User: The target is UPF0346 protein Q75_08070 from Bacillus coahuilensis.

Target sequence: MRKSFYHFLMRYRGGRPGDDISEFAEAAFLDHGFPKATEDYHEICHYLELNGDYLSSMTTFDKVYEEYLIWEK

Starting minibinder sequence: SITKEQIIQILRDFLNGLRDAGLISQDDVEDMMDIVEHNVRRAPIEDDEEAWEGLQTALETAKDLLGDKVEPATFERHAEEAREAVRAAAN

Predicted starting complex, target first:
Amino acid sequence: MRKSFYHFLMRYRGGRPGDDISEFAEAAFLDHGFPKATEDYHEICHYLELNGDYLSSMTTFDKVYEEYLIWEK
Amino acid sequence: SITKEQIIQILRDFLNGLRDAGLISQDDVEDMMDIVEHNVRRAPIEDDEEAWEGLQTALETAKDLLGDKVEPATFERHAEEAREAVRAAAN
């Protein structure tokens, strides 16, 4: 099982240069501290606010999280 | 040159190999296939170098997500078979 947000985000690795979601996925993959086991929006959001300098905008995170909620269904 | 469909099949064979060795479950195969297929289909694969990079991204991602279910040396032994298959298909 495992329906974590990190698990879903990894689907986006390998995309074209300049794709914000793919760049987020690559940076998260390299971020050894990323919370890989959690599904909780606020926990991930808090982590990224403190440690997510690689993310140019929280809008990118919100877009992926909305897709994650749909994918889970 | 190698196609995305050939890469996806090689990755499926790789994951089935781990399952057949008793290292991961069928549910794990299905979960990983969802991810690695998406990686490959999104990738700009127009030549053999890009195909190779697409394979490497997918294998790295699978290794990370499978975590400690598969011992690293065992994972790499099976992954090398996938790499050899891509080389063979690339002619």

Advisor: All structures and binding effects discussed here are inferred by computation, not observed in experiments.

User: What does Asp31 to Trp do in the binder's second helix?

Advisor: The mutant scores about level with the baseline, the best design so far, so Asp31 stays. Aspartate only grazes the target's Met1, whereas tryptophan lies against both Met1 and His7. The large ring finds more surface, but contact near the end of the target's chain seems to be worth little.

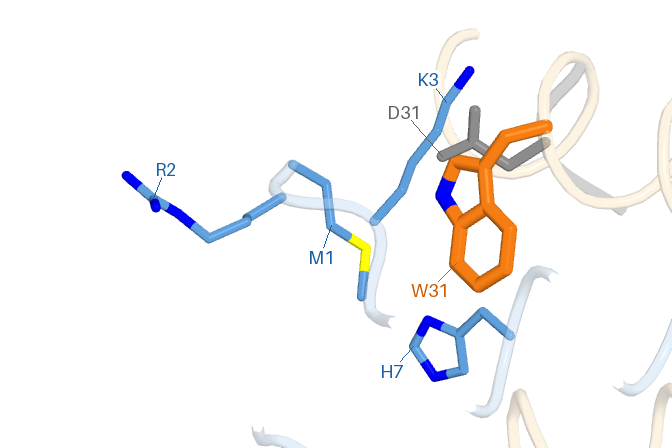
Asp31 to Trp near the target's Met1, Lys3 and His7, with the old side chain in gray, the new one in orange and target residues in blue. These views use one predicted model apiece and draw its polar contacts as dashes; the text goes by what most predictions agree on, which may be fewer bonds.

User: What about Ala43 to Glu, in the loop after that helix?

Advisor: No change in binding is predicted, and alanine is retained. Glutamate makes fuller contact with the target's Gly14, which alanine only brushes. Nearby, the binder's Arg42 trades a hydrogen bond to target Ser22 for one to the Tyr12 backbone, while the binder's His38 loses its contact with Tyr12 and its bond to the target's Arg11 backbone. These shifts may cancel out.

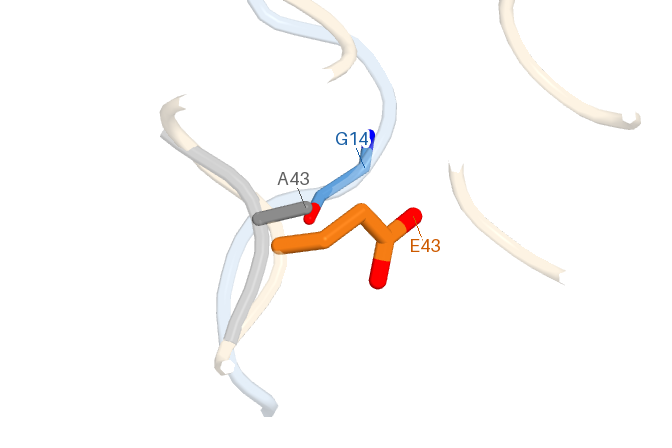
Ala43 to Glu beside the target's Gly14.

User: And Arg42 to Gln, in the second helix?

Advisor: This mutant is predicted to bind better and becomes the baseline. Arginine rests against the target's Tyr12, forms a salt bridge with Asp19 and hydrogen-bonds to Ser22. Glutamine gives up those polar links but bonds to the target's backbone at Arg11, Tyr12 and Arg13, and fits against Tyr12, Gly14 and Gly15. A neutral side chain that lies close to this arginine-rich stretch may suit it better than another positive charge.

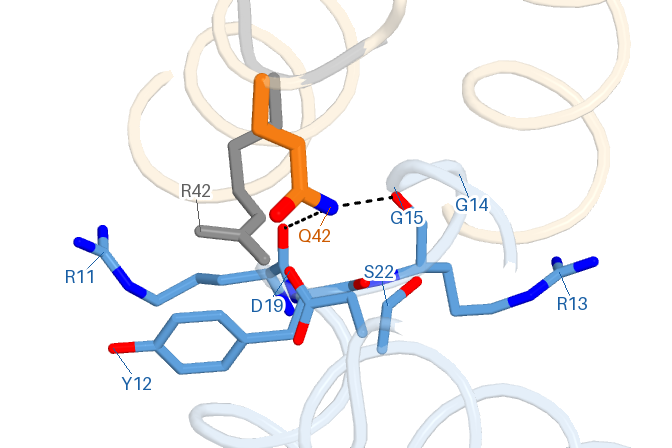
Arg42 to Gln among the target's Arg11, Tyr12, Arg13, Gly14, Gly15, Asp19 and Ser22.

User: How does Thr61 to Asp fare in the binder's third helix?

Advisor: It brings a large predicted loss, so threonine stays. Thr61 touches the target's Met10 and hydrogen-bonds to Arg13, as suits a side chain with both a methyl and a hydroxyl. The mutant cannot be placed reliably on the target, so its contacts are unknown. One possible explanation is the cost of burying a charge beside methionine.

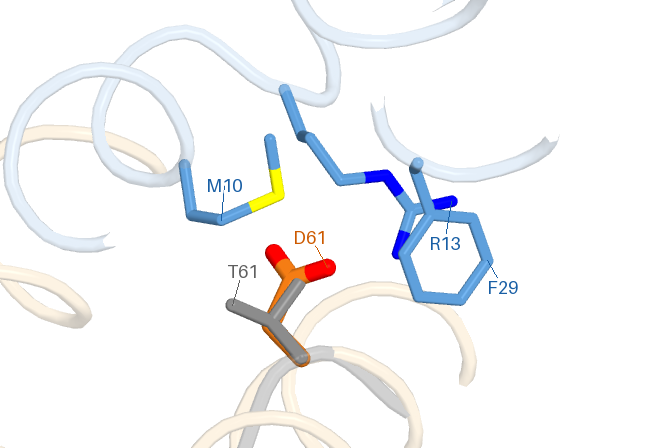
Thr61 to Asp, overlaid on the baseline's pose, with the target's Met10, Arg13 and Phe29.

User: What happens with Leu65 to Glu, a turn further along?

Advisor: The replacement is computed to be unfavorable and is dropped. Leucine nestles against the target's Tyr6, His7 and Met10. Glutamate reaches only His7, although it adds a hydrogen bond there, and the binder's Asp64 also stops resting against Tyr6. The new bond apparently cannot make up for the lost nonpolar contact.

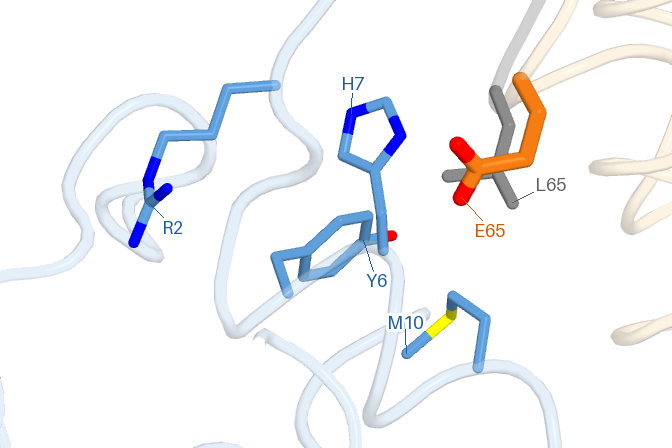
Leu65 to Glu facing the target's Tyr6, His7 and Met10.

User: Back at position 42, what does Gln42 to Tyr do?

Advisor: It scores above the baseline, and Tyr42 is carried forward. Glutamine's bonds to the target's backbone disappear, along with its Gly14 contact. Tyrosine instead lies against the target's Tyr12, Gly15 and Asp19 and hydrogen-bonds to Asp19, while the binder's Pro44 gains contact with Gly15. The ring plausibly covers this surface well, reaching Asp19 as arginine does but without the positive charge.

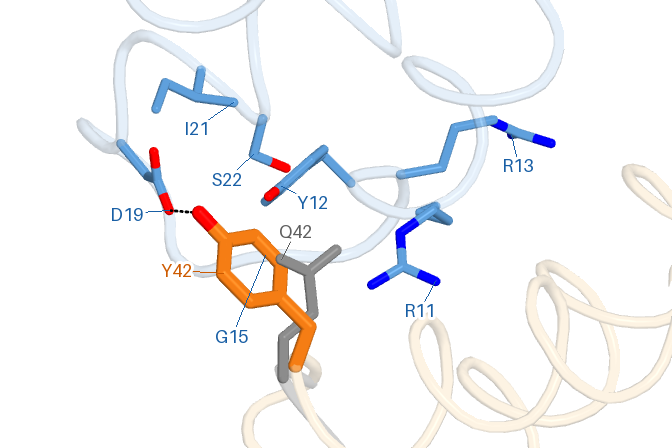
Gln42 to Tyr with the target's Arg11, Tyr12, Arg13, Gly15 and Asp19.

User: What about Asn39 to Asp in the second helix?

Advisor: The mutant is predicted to bind far worse, and Asn39 remains. Asparagine hydrogen-bonds to the target's backbone at Met10, Arg11 and Arg13. No trustworthy arrangement of the complex emerges with aspartate, so the reason has to be inferred. Aspartate has nearly the same shape but lacks the amide's hydrogen-bond donor, and its negative charge would be poorly matched to backbone carbonyl oxygens.

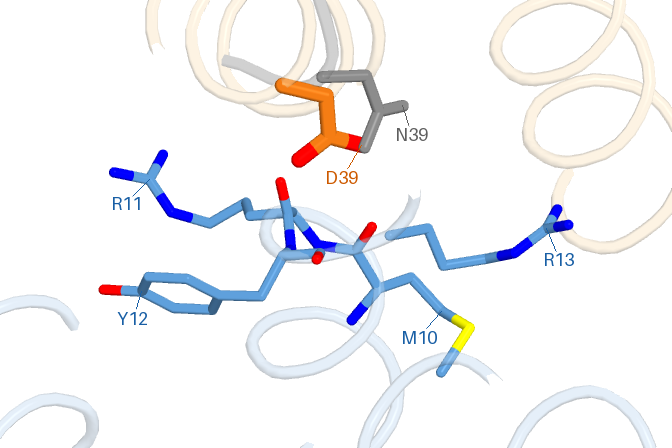
Asn39 to Asp, superimposed on the baseline's pose, with the target's Met10, Arg11, Tyr12 and Arg13.

User: And Asp34 to Glu, earlier in that helix?

Advisor: The result is computed to be neutral, so aspartate is kept. In the baseline, Asp34 has a salt bridge and a backbone hydrogen bond with the target's Arg11, and also bonds to Trp71. The longer glutamate keeps only the Trp71 bond, while the binder's Asn39 settles against Arg11. This salt bridge therefore looks dispensable.

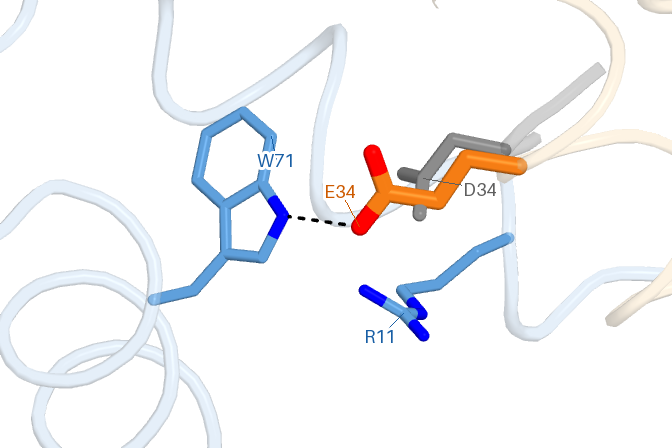
Asp34 to Glu near the target's Arg11 and Trp71.

User: What does Ala43 to Asn do in the loop?

Advisor: It gives a predicted loss and is set aside. Both side chains make only glancing contact with the target's Gly14. Elsewhere, the binder's Tyr42 gains contact with target Ser22, but its Pro44 loses target Gly15 and its Asp34 loses the backbone hydrogen bond with target Arg11. The cost may come from these small rearrangements, since the direct contact does not explain it.

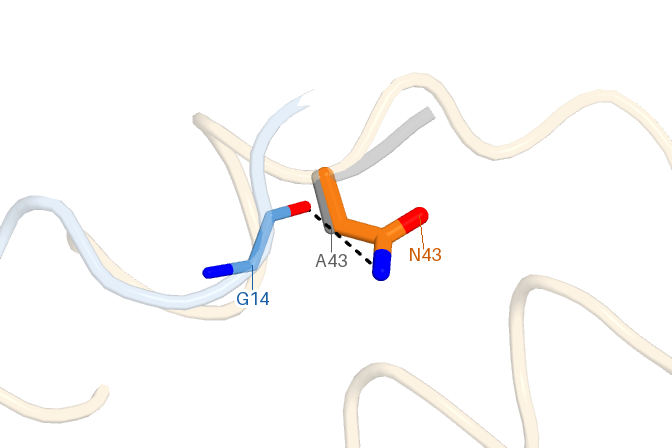
Ala43 to Asn next to the target's Gly14.

User: How about Ile35 to Val in the second helix?

Advisor: This replacement is computed to be favorable, and Val35 joins the baseline. Isoleucine sits against the target's His7, Met10 and Arg11. Valine, one carbon smaller, keeps His7 and Arg11 but no longer reaches Met10. Losing a contact does not itself explain a gain, though the smaller side chain may let the helix seat more comfortably.

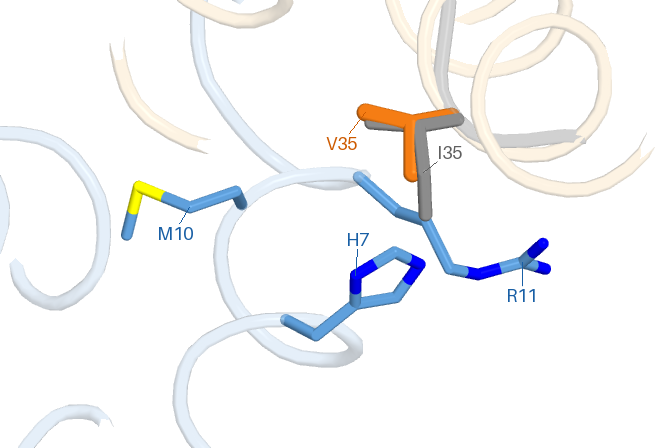
Ile35 to Val facing the target's His7, Met10 and Arg11.

User: What happens with Pro44 to Gln in the loop?

Advisor: The mutant scores about the same as the baseline, which keeps its proline. Pro44 leans on the target's Gly15 and Arg16. Glutamine loses Gly15 but stays against Arg16 and hydrogen-bonds to it, and the binder's Asn39 picks up contact with target Arg11. The new bond may merely offset the loss of proline's fit and rigidity.

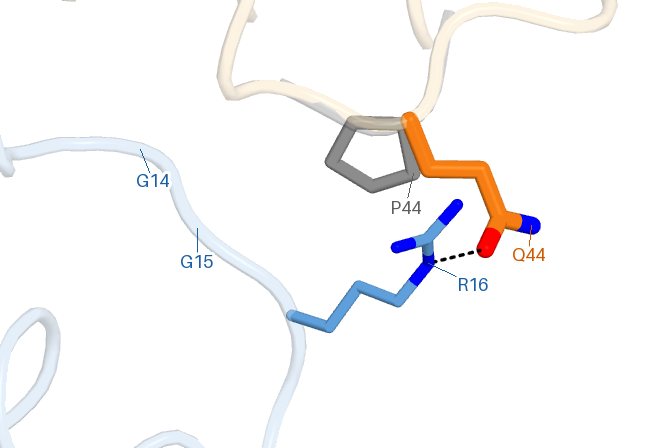
Pro44 to Gln beside the target's Gly14, Gly15 and Arg16.

User: And Asp64 to Leu in the third helix?

Advisor: It is predicted to bind worse, so Asp64 stays. Aspartate touches the target's Tyr6 and Phe29, hydrogen-bonds to Tyr6 and forms a salt bridge with Lys36. Leucine still meets both rings but can make neither polar interaction. Despite its aromatic neighbors, this position seems to need a partner for the tyrosine hydroxyl and the lysine charge.

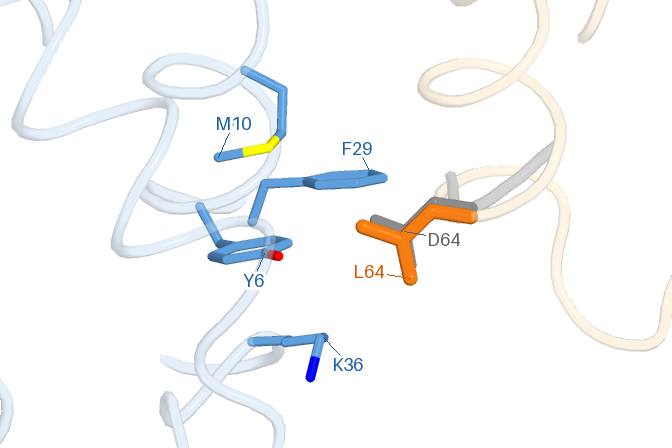
Asp64 to Leu among the target's Tyr6, Met10, Phe29 and Lys36.

User: What does Asn39 to Gln do?

Advisor: Predicted binding is essentially unchanged, and asparagine is retained. Of asparagine's bonds to the target's backbone at Met10, Arg11 and Arg13, glutamine preserves the one to Met10 and rests against the two arginines instead. Set beside the aspartate mutant, this suggests that a neutral amide able to donate a hydrogen bond matters more than exact length.

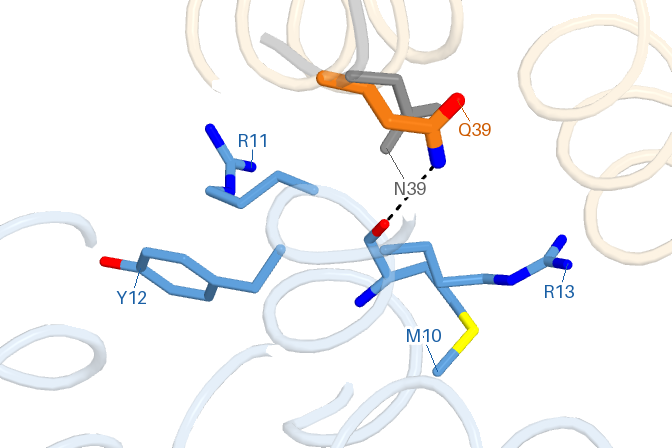
Asn39 to Gln with the target's Met10, Arg11, Tyr12 and Arg13.

User: What about Ala43 to Gly?

Advisor: This mutant scores below the baseline and is not kept. Alanine skims the target's Gly14, and glycine skims both Gly14 and Gly15, so the contacts offer little explanation. With glutamate tolerated and both asparagine and glycine unfavorable, the position may act through backbone shape, as alanine and glutamate favor helix-like conformations more than the other two do.

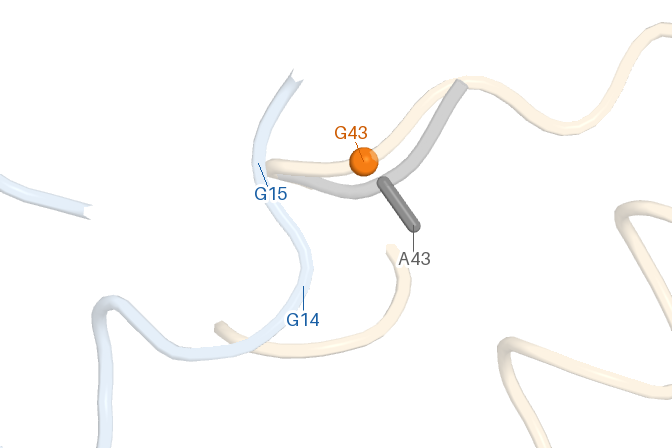
Ala43 to Gly near the target's Gly14 and Gly15.

User: How does Pro44 to Glu fare?

Advisor: There is no predicted gain or loss, so proline stays. Glutamate gives up proline's contact with the target's Gly15 but remains against Arg16 and forms a salt bridge with it. The binder's Asn39 again comes to touch target Arg11. As with glutamine, a polar link to Arg16 brings no net benefit, perhaps because water competes for it.

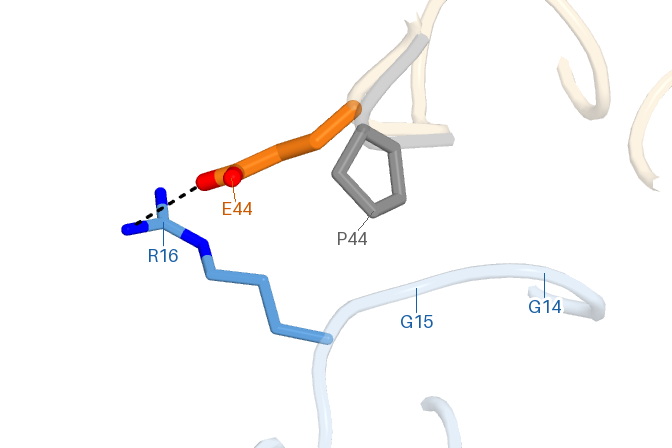
Pro44 to Glu alongside the target's Gly14, Gly15 and Arg16.

User: And His38 to Tyr in the second helix?

Advisor: The mutant scores on a par with the baseline, and His38 remains. Histidine lies against the target's Arg11 and Tyr12 and hydrogen-bonds to the Arg11 backbone. Tyrosine covers the same residues without that bond, while the binder's Asn39 gains contact with Arg11. Either ring appears to serve here.

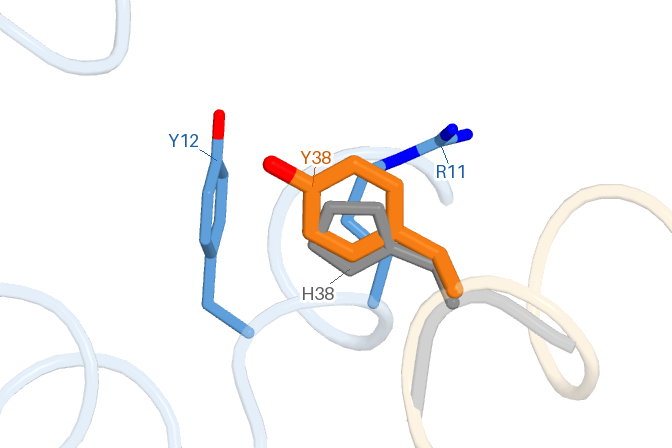
His38 to Tyr against the target's Arg11 and Tyr12.

User: What happens with Leu65 to Ile?

Advisor: It is computed to be strongly unfavorable, so leucine is kept. Of leucine's partners on the target, Tyr6, His7 and Met10, isoleucine reaches only His7. The binder's Val35 also loses His7, and its Asp31 loses the contact and salt bridge it has with target Lys3 in this baseline. Isoleucine is just as large and hydrophobic, but it branches closer to the backbone, which probably spoils the fit.

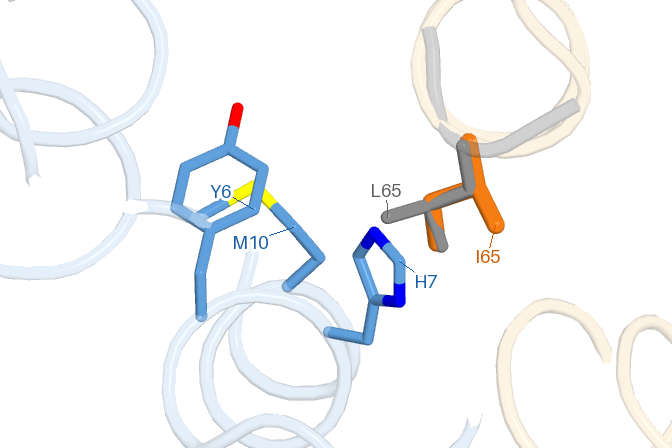
Leu65 to Ile with the target's Tyr6, His7 and Met10.

User: And Leu65 to Tyr?

Advisor: This mutant scores far below the baseline, and Leu65 stays. Tyrosine likewise touches the target's His7 while missing Tyr6 and Met10. The binder's Val35 loses His7 and its Thr61 loses Met10, although its Asn39 gains contact with target Arg11. The ring may be too bulky. Every replacement tried here gives up Tyr6 and Met10, which points to a site closely matched to leucine's shape.

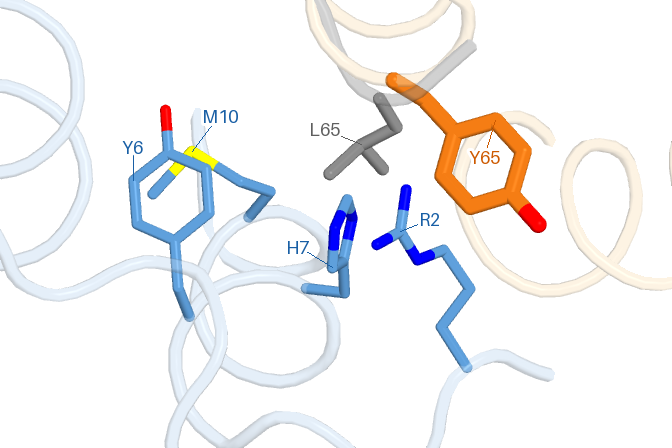
Leu65 to Tyr near the target's Tyr6, His7 and Met10.

User: Which design comes out best overall?

Advisor: The best carries Ile35 to Val and Arg42 to Tyr, the latter reached by way of glutamine. It is predicted to bind far better than the starting design, and its interface is modelled with confidence.

Final sequence: SITKEQIIQILRDFLNGLRDAGLISQDDVEDMMDVVEHNVRYAPIEDDEEAWEGLQTALETAKDLLGDKVEPATFERHAEEAREAVRAAAN

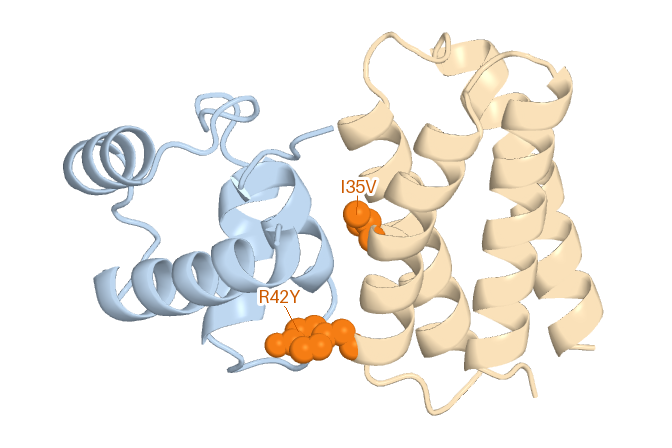
The whole final complex, with the target in pale blue, the binder in pale orange and the side chains that differ from the start as orange spheres.

User: What does this target want from a binder?

Advisor: The predictions favor two helices that together hold the target from Tyr6 through the loop following Tyr12. On the binder's second helix, they favor a neutral amide at 39 to bond to the target's backbone, tyrosine at 42 to span target Tyr12, Gly15 and Asp19, and a compact valine at 35 against target His7 and Arg11. On the third helix, they favor threonine at 61 beside target Met10 and Arg13, aspartate at 64 for target Tyr6 and Lys36, and leucine at 65 against target Tyr6, His7 and Met10. The binder's Thr57 and Glu60 also meet target Arg13, but their importance is untested.

Binder positions 31, 34, 38 and 44 tolerate the replacements tried, with no predicted gain even where contacts are added. The predictions argue most strongly against aspartate at 39 or 61 and isoleucine or tyrosine at 65. They also disfavor glutamate at 65, leucine at 64, and asparagine or glycine at 43. Although the target's face is rich in arginine, adding negative charge gives no predicted gain at any position tried, and close fit with well-matched hydrogen bonds appears to count for more.